# Shaping a minibinder against acyl carrier protein

This site on acyl carrier protein poses a mixed chemical problem: exposed hydrophobic side chains lie among acidic ones. A binder has to cover the oily patches while leaving the neighbouring charges access to water or a polar partner.

Target sequence: MSETDVVVSPAEIPDLVCTLVRLVAPQKVDKVTPDLRLIGDLGFHSLALAELGFTIEDLFKLEAMTPEVAMSLERVEDIVRLIGGHVEDGSISLPDTFEVNSICARYGASWPAQG

Starting minibinder, 94 residues: SSLKEELDEIIESVDDRDAQRSLRRIQARLFDPSGDLLPSAELARPFRLLIEALEELRDEFAESGSADTYARLKERLSEQEAEAERPAREARAR

All structures and binding effects described here are computed, not measured.

Helices 2 and 3 of the starting binder face the target. Binder Ser22, Leu23 and Ala53 surround target Leu47, while binder Ile26, Pro46 and Leu49 meet target Phe54. Binder Arg21, Arg25, Arg29 and Arg45 form salt bridges with the target acids Glu51, Glu57 and Asp58.

## R45K

Problem: Can lysine stand in for Arg45 in binder helix 3?

Solution: Predicted binding is reduced, so the starting design stays. Arg45 lies against target Phe54 and pairs with target Glu57, whereas the lysine design cannot be placed reliably. Lysine keeps the charge but lacks the flat guanidinium group, suggesting that charge alone does not decide this position.

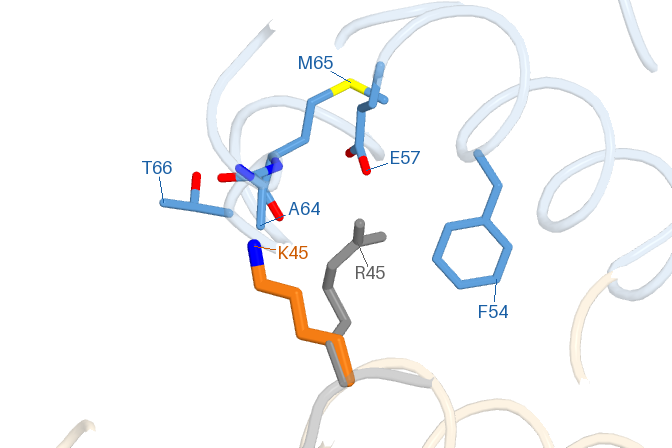
R45K laid onto the earlier pose, with the old side chain gray, the new one orange, and target Phe54, Glu57, Ala64, Met65 and Thr66 blue. The close-ups each come from a single predicted structure, whose polar contacts are dashed; the text counts only contacts that most of the models share.

## P46M

Problem: What happens when methionine replaces Pro46 in binder helix 3?

Solution: The design ranks far better, and P46M is carried forward. Both residues touch target Phe54, but the pose shifts. Binder Arg25 gains a salt bridge to target Glu51, binder Arg29 and Leu49 reach target Thr55 and Pro67 respectively, and binder Arg45 leaves Phe54. Flexible methionine may fit the aromatic ring better, and removing proline may also relax the helix.

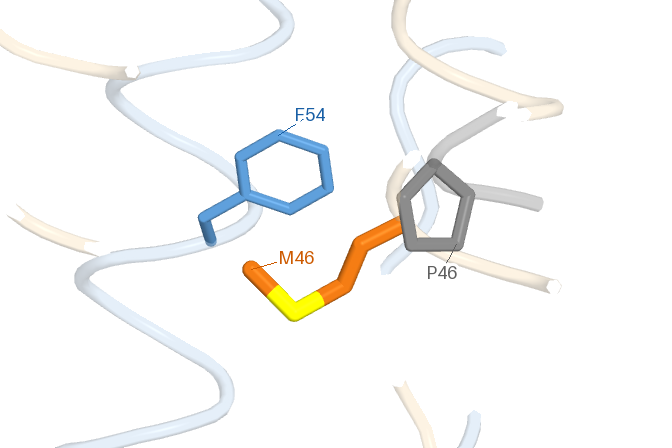
P46M beside target Phe54.

## D18N+R45S

Problem: How does the binder respond to neutral side chains at Asp18 in helix 2 and at Arg45?

Solution: Predicted binding is essentially unchanged, and neither substitution is kept. In a different pose, Asn18 rests on target Tyr107, where Asp18 only grazed target Pro26 and His45. Ser45 trades the salt bridge with target Glu57 for a hydrogen bond to target Glu68. Gains and losses may cancel.

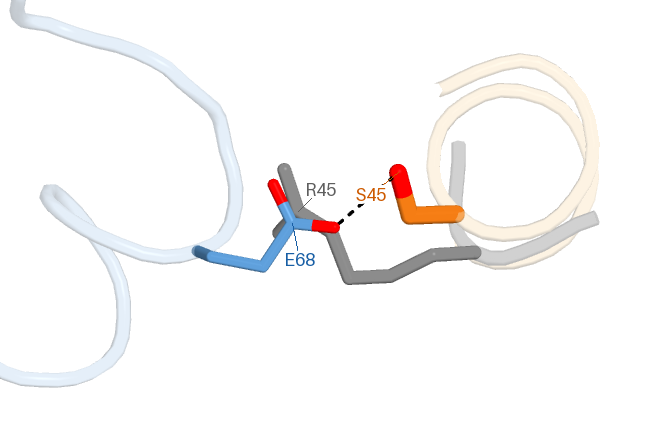
R45S near target Glu68, with the old binder laid onto the new pose.

## I11F

Problem: What does phenylalanine do in place of Ile11 in binder helix 1?

Solution: It is expected to reduce affinity sharply. Ile11 has no stable target contact, yet the new design lacks a dependable pose. Interface contacts do not explain this, though the larger ring might disturb the binder's own helical packing.

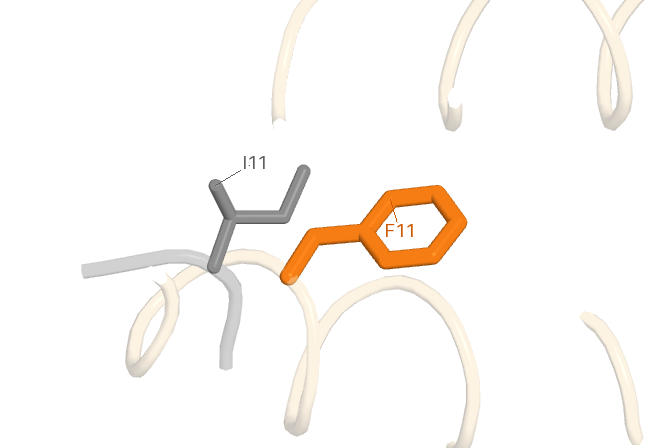
I11F, with no target residue close enough to draw.

## L23H+R94Q

Problem: What follows from histidine at Leu23 in binder helix 2, with glutamine at the binder's terminal Arg94?

Solution: This design ranks far worse. Binder Leu23 normally touches target Leu47, Arg94 has no lasting contact, and with both replaced no reliable pose emerges. Polar histidine plausibly spoils a leucine-to-leucine contact, although the two substitutions are not separated.

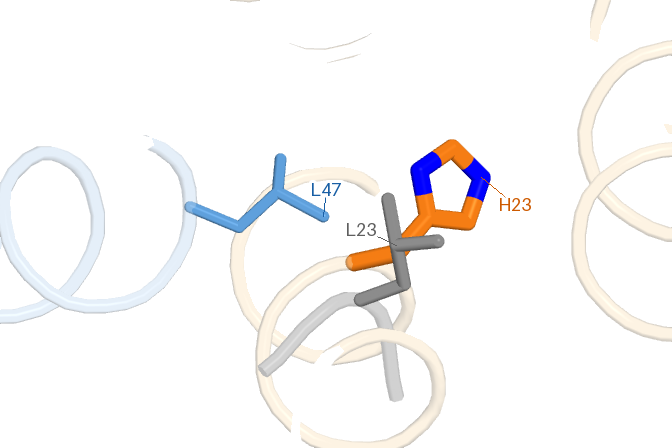
L23H beside target Leu47.

## D18R+I26Y

Problem: How do arginine at Asp18 and tyrosine at Ile26, both in binder helix 2, affect the design?

Solution: It ranks about level with the best design so far, which stays. The binder sits differently, and position 18 goes from a glancing contact to pairing with target Glu51, touching target Tyr107 and hydrogen bonding to the target Val24 backbone. Tyr26 retains target Phe54 but exchanges Glu51 for target Ala50. Repulsion between Arg18 and nearby target Lys28 may offset the added contacts.

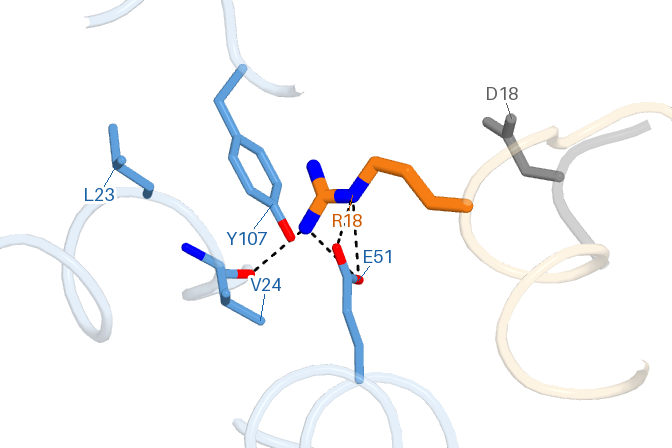
D18R with target Leu23, Val24, Glu51 and Tyr107, the old binder laid onto the new pose.

## I26M+M46V

Problem: What if the binder carries methionine at position 26 and valine at position 46?

Solution: Predicted binding is greatly reduced. Both positions still touch target Phe54, but Met26 meets target Leu47 where Ile26 met target Glu51. The pose shifts, and the contacts with target Thr55 and Pro67 that came with P46M disappear. Side-chain shape around Phe54 appears to matter beyond hydrophobicity, though either substitution could be responsible.

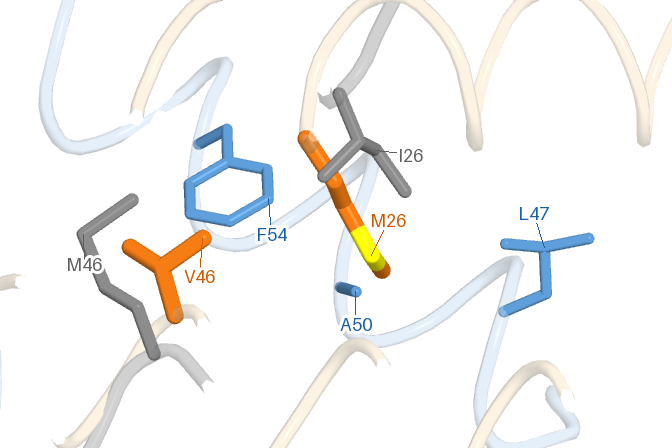
I26M+M46V with target Leu47, Ala50 and Phe54, the old binder laid onto the new pose.

## R21Q+L23V

Problem: What comes of shortening Arg21 to glutamine and Leu23 to valine in binder helix 2?

Solution: The pair is expected to reduce affinity greatly. Beforehand, Arg21 only brushes target Ala25 and Pro26, while binder Leu23 rests on target Leu47. Afterwards, the binder's placement is uncertain. Valine's shorter reach and lower helix propensity are plausible causes, but R21Q may contribute.

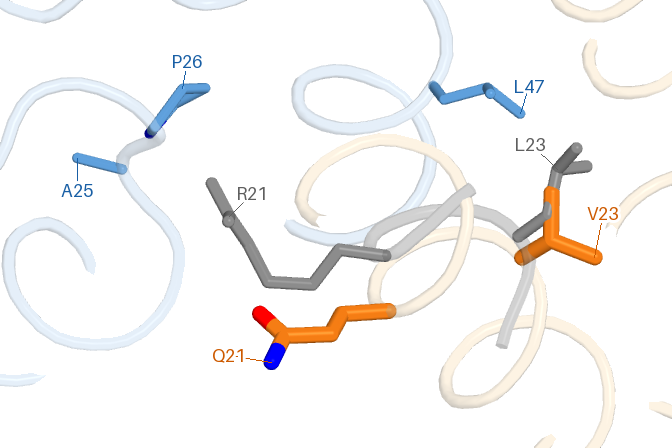
R21Q+L23V with target Ala25, Pro26 and Leu47.

## R45D

Problem: What is the effect of reversing the charge at binder Arg45?

Solution: The design ranks worse. The salt bridge to target Glu57 is lost, and Asp45 lies against target Glu68 in a different pose. An acid probably suits these acidic neighbours poorly. Still, lysine also ranks worse and serine is tolerated alongside D18N, so no simple charge rule covers this position.

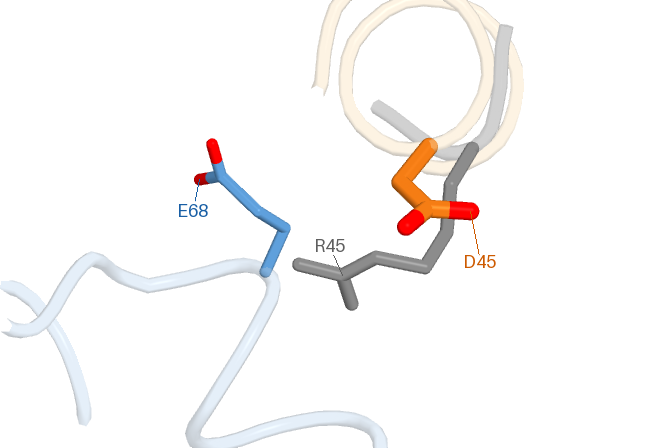
R45D near target Glu68, with the old binder laid onto the new pose.

## D18R+E52I

Problem: How does arginine at binder position 18 fare alongside isoleucine at Glu52 in helix 3?

Solution: Predicted binding is reduced. The pose changes, with Arg18 again reaching target Glu51 and the Val24 backbone, close to target Lys28. Ile52 touches target Met71, replacing an acid that sat near target Glu68. These mostly attractive changes do not explain the loss.

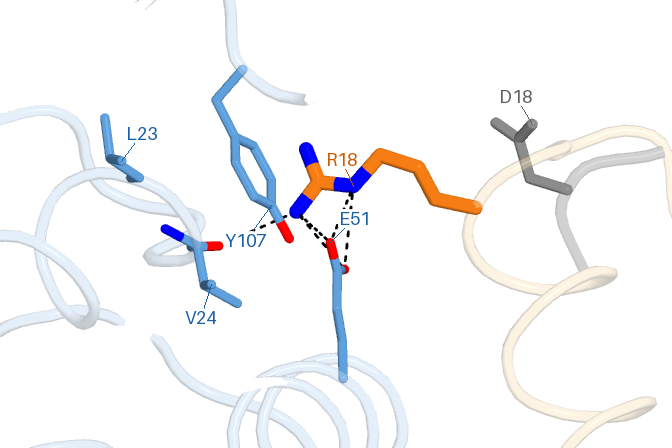
D18R with target Leu23, Val24, Glu51 and Tyr107, the old binder laid onto the new pose.

## D18S

Problem: What does a small, neutral serine do in place of binder Asp18?

Solution: The design ranks far worse. Ser18 touches target Pro26 and hydrogen bonds to target His45, both of which Asp18 hardly reached, and binder Glu56 gains a hydrogen bond to target Ser46. However, binder Ile26, Arg29 and Leu49 lose their packing against target Glu51, Thr55 and Pro67 respectively. That lost packing may outweigh the new hydrogen bonds, which must compete with water.

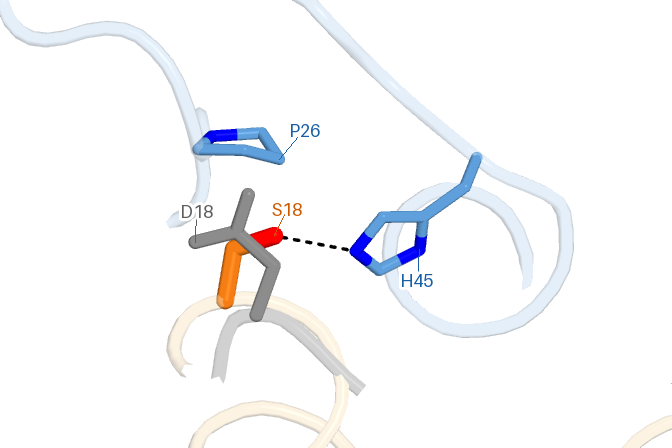
D18S beside target Pro26 and His45.

## D18S+A19L

Problem: What if that serine comes with leucine in place of neighbouring Ala19 in binder helix 2?

Solution: Predicted binding is improved, and both substitutions join P46M in the best design so far. Ser18 hydrogen bonds to target His45, and Leu19 settles against target His45 and Leu47, which alanine scarcely reached. Since D18S alone ranks far worse, A19L makes the difference in this background, probably by covering more of the hydrophobic surface around Leu47.

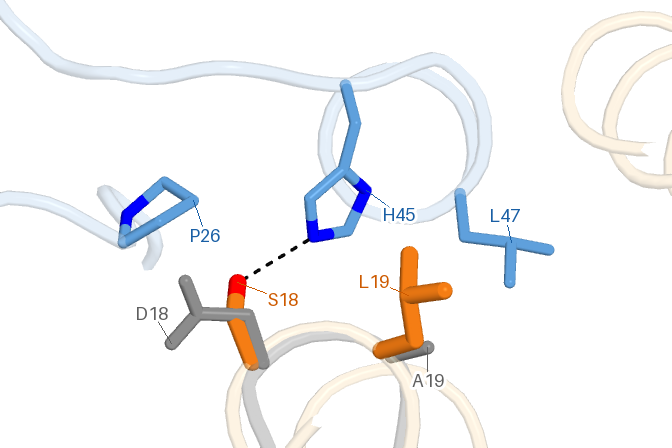
D18S+A19L with target Pro26, His45 and Leu47.

## L57F

Problem: How does phenylalanine compare with Leu57 in binder helix 3?

Solution: A large reduction in affinity is expected. Leu57 rests on target Leu47, whereas Phe57 meets target His45. As the pose shifts, binder Leu19 loses His45 and binder Arg25 loses its hydrogen bond to the target Leu23 backbone. Despite some new contacts elsewhere, the rigid ring seems to displace its neighbours.

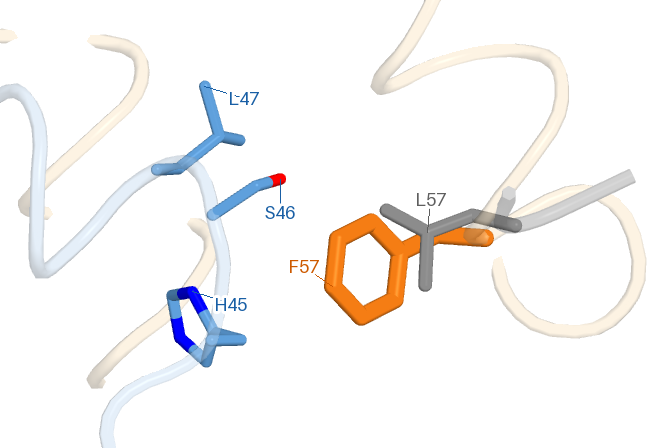
L57F with target His45, Ser46 and Leu47, the old binder laid onto the new pose.

## E42K+A91L

Problem: What results from lysine at Glu42 in a binder loop, plus leucine at Ala91 in helix 4?

Solution: Predicted binding is about the same, and the pair is not kept. Glu42 lies near the like charges of target Glu57 and Glu63, while Lys42 only skims Glu63. Position 91 has no steady contact either way. Water may screen the loop's charge enough that its sign matters little.

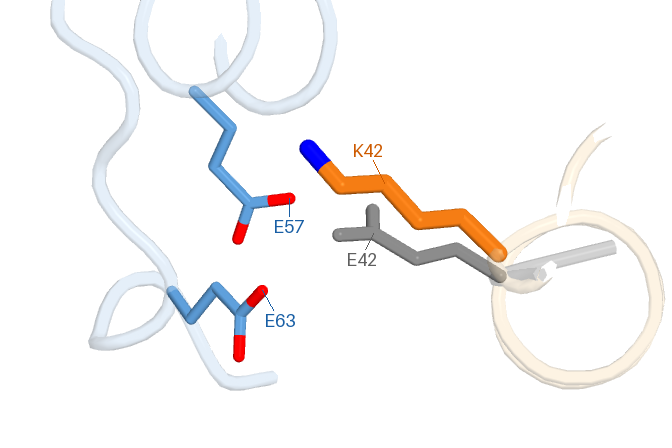
E42K near target Glu57 and Glu63.

## I10V+A53G

Problem: What happens when binder Ile10 in helix 1 and Ala53 in helix 3 each lose a carbon?

Solution: The design ranks far worse. Ile10 has no regular target contact, but Ala53 nestles against target Ser46 and Leu47 and makes a backbone hydrogen bond to Ser46. The new design has no trustworthy pose. Glycine may remove a close fit and loosen the helix, though valine could also affect the fold.

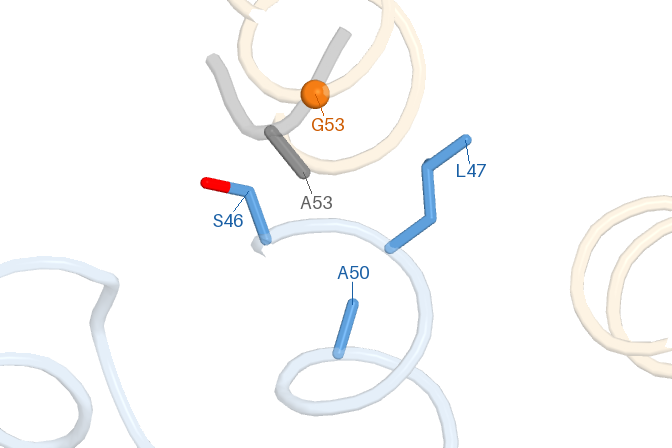
A53G with target Ser46, Leu47 and Ala50.

## R21Y+L50M

Problem: How does the binder fare with tyrosine at Arg21 in helix 2 and methionine at Leu50 in helix 3?

Solution: Predicted binding is strongly reduced. In the best design so far, Arg21 sits near positively charged target Lys28, and Leu50 touches target Phe54. The new design cannot be positioned with confidence. Disturbed packing at Phe54 and a poorly fitting tyrosine are both possible causes.

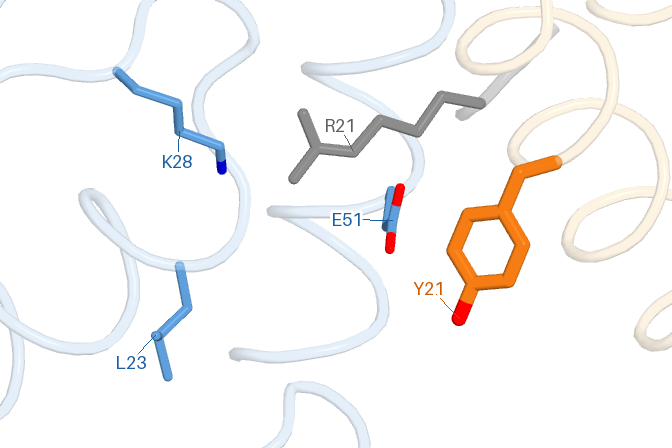
R21Y with target Leu23, Lys28 and Glu51.

## L37P+S40P

Problem: What do prolines do at binder loop residues Leu37 and Ser40?

Solution: They are expected to reduce affinity markedly. Neither position holds a target contact before or after. Elsewhere, the binder gains contacts with target Val24, Pro26 and Leu47, but binder Arg25, Ile26 and Leu49 release target Leu23, Glu51 and Pro67 respectively. Proline restricts the backbone, so the loop may alter how the helices meet the target.

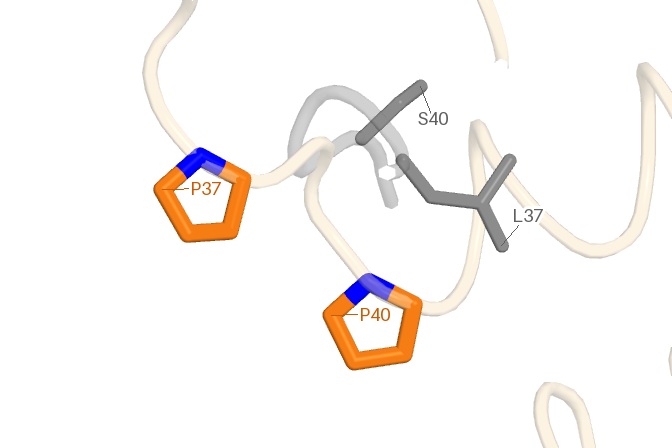
L37P+S40P, with the old binder laid onto the new pose and no target residue close enough to draw.

## E75R

Problem: What does a charge reversal at Glu75 in binder helix 4 change?

Solution: Predicted binding is practically unchanged, and the substitution is not kept. Neither side chain engages the target steadily, which probably explains the tolerance. Binder Arg29 gains packing against target Asp58 without evident benefit.

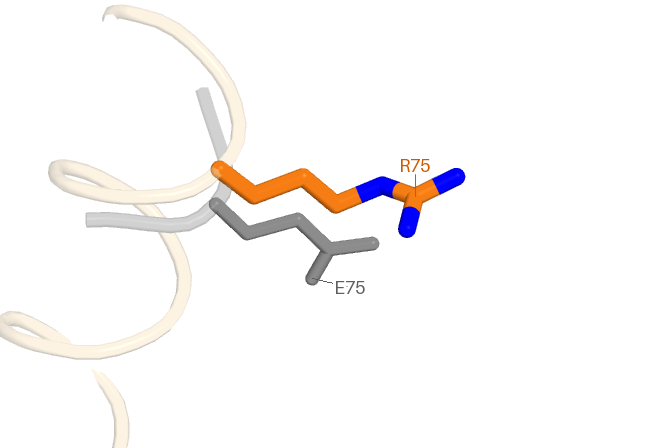
E75R, with no target residue close enough to draw.

## The resulting design

The best design overall carries D18S+A19L+P46M. It ranks far better than the start, and its interface is predicted with confidence.

Final sequence: SSLKEELDEIIESVDDRSLQRSLRRIQARLFDPSGDLLPSAELARMFRLLIEALEELRDEFAESGSADTYARLKERLSEQEAEAERPAREARAR

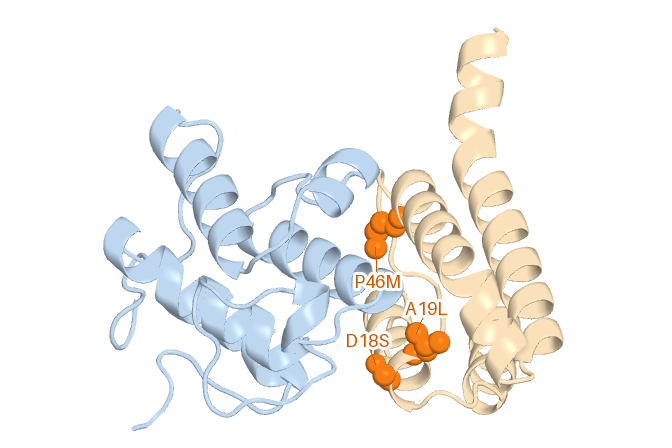
The whole final complex, with the target pale blue, the binder pale orange and the side chains changed by D18S+A19L+P46M as orange spheres.

## What this target wants from a binder

The predictions favor fitted, nonaromatic hydrophobic side chains around two target residues. Target Leu47 is enclosed by binder Leu19, Leu23, Leu57 and the small Ala53. Target Phe54 is covered by binder Ile26, Met46, Leu49 and Leu50. Both predicted gains involve a longer hydrophobic side chain at one of these patches.

Around them, the favored design supplies polar partners. Binder Arg25, Arg29 and Arg45 pair with target Glu51, Asp58 and Glu57 respectively. Binder Ser22 hydrogen bonds to target Glu51 and binder Ser18 to target His45, although Ser18 is favored only alongside Leu19.

The predictions disfavor phenylalanine at binder positions 11 and 57, and lysine or aspartate at 45. Paired substitutions also warn, less specifically, against replacing binder Leu23 or Leu50, shrinking Met46 or Ala53, and putting prolines at loop positions 37 and 40. Extra polar contacts do not by themselves ensure better predicted binding, so judge each substitution by what it does to the packing across both helices.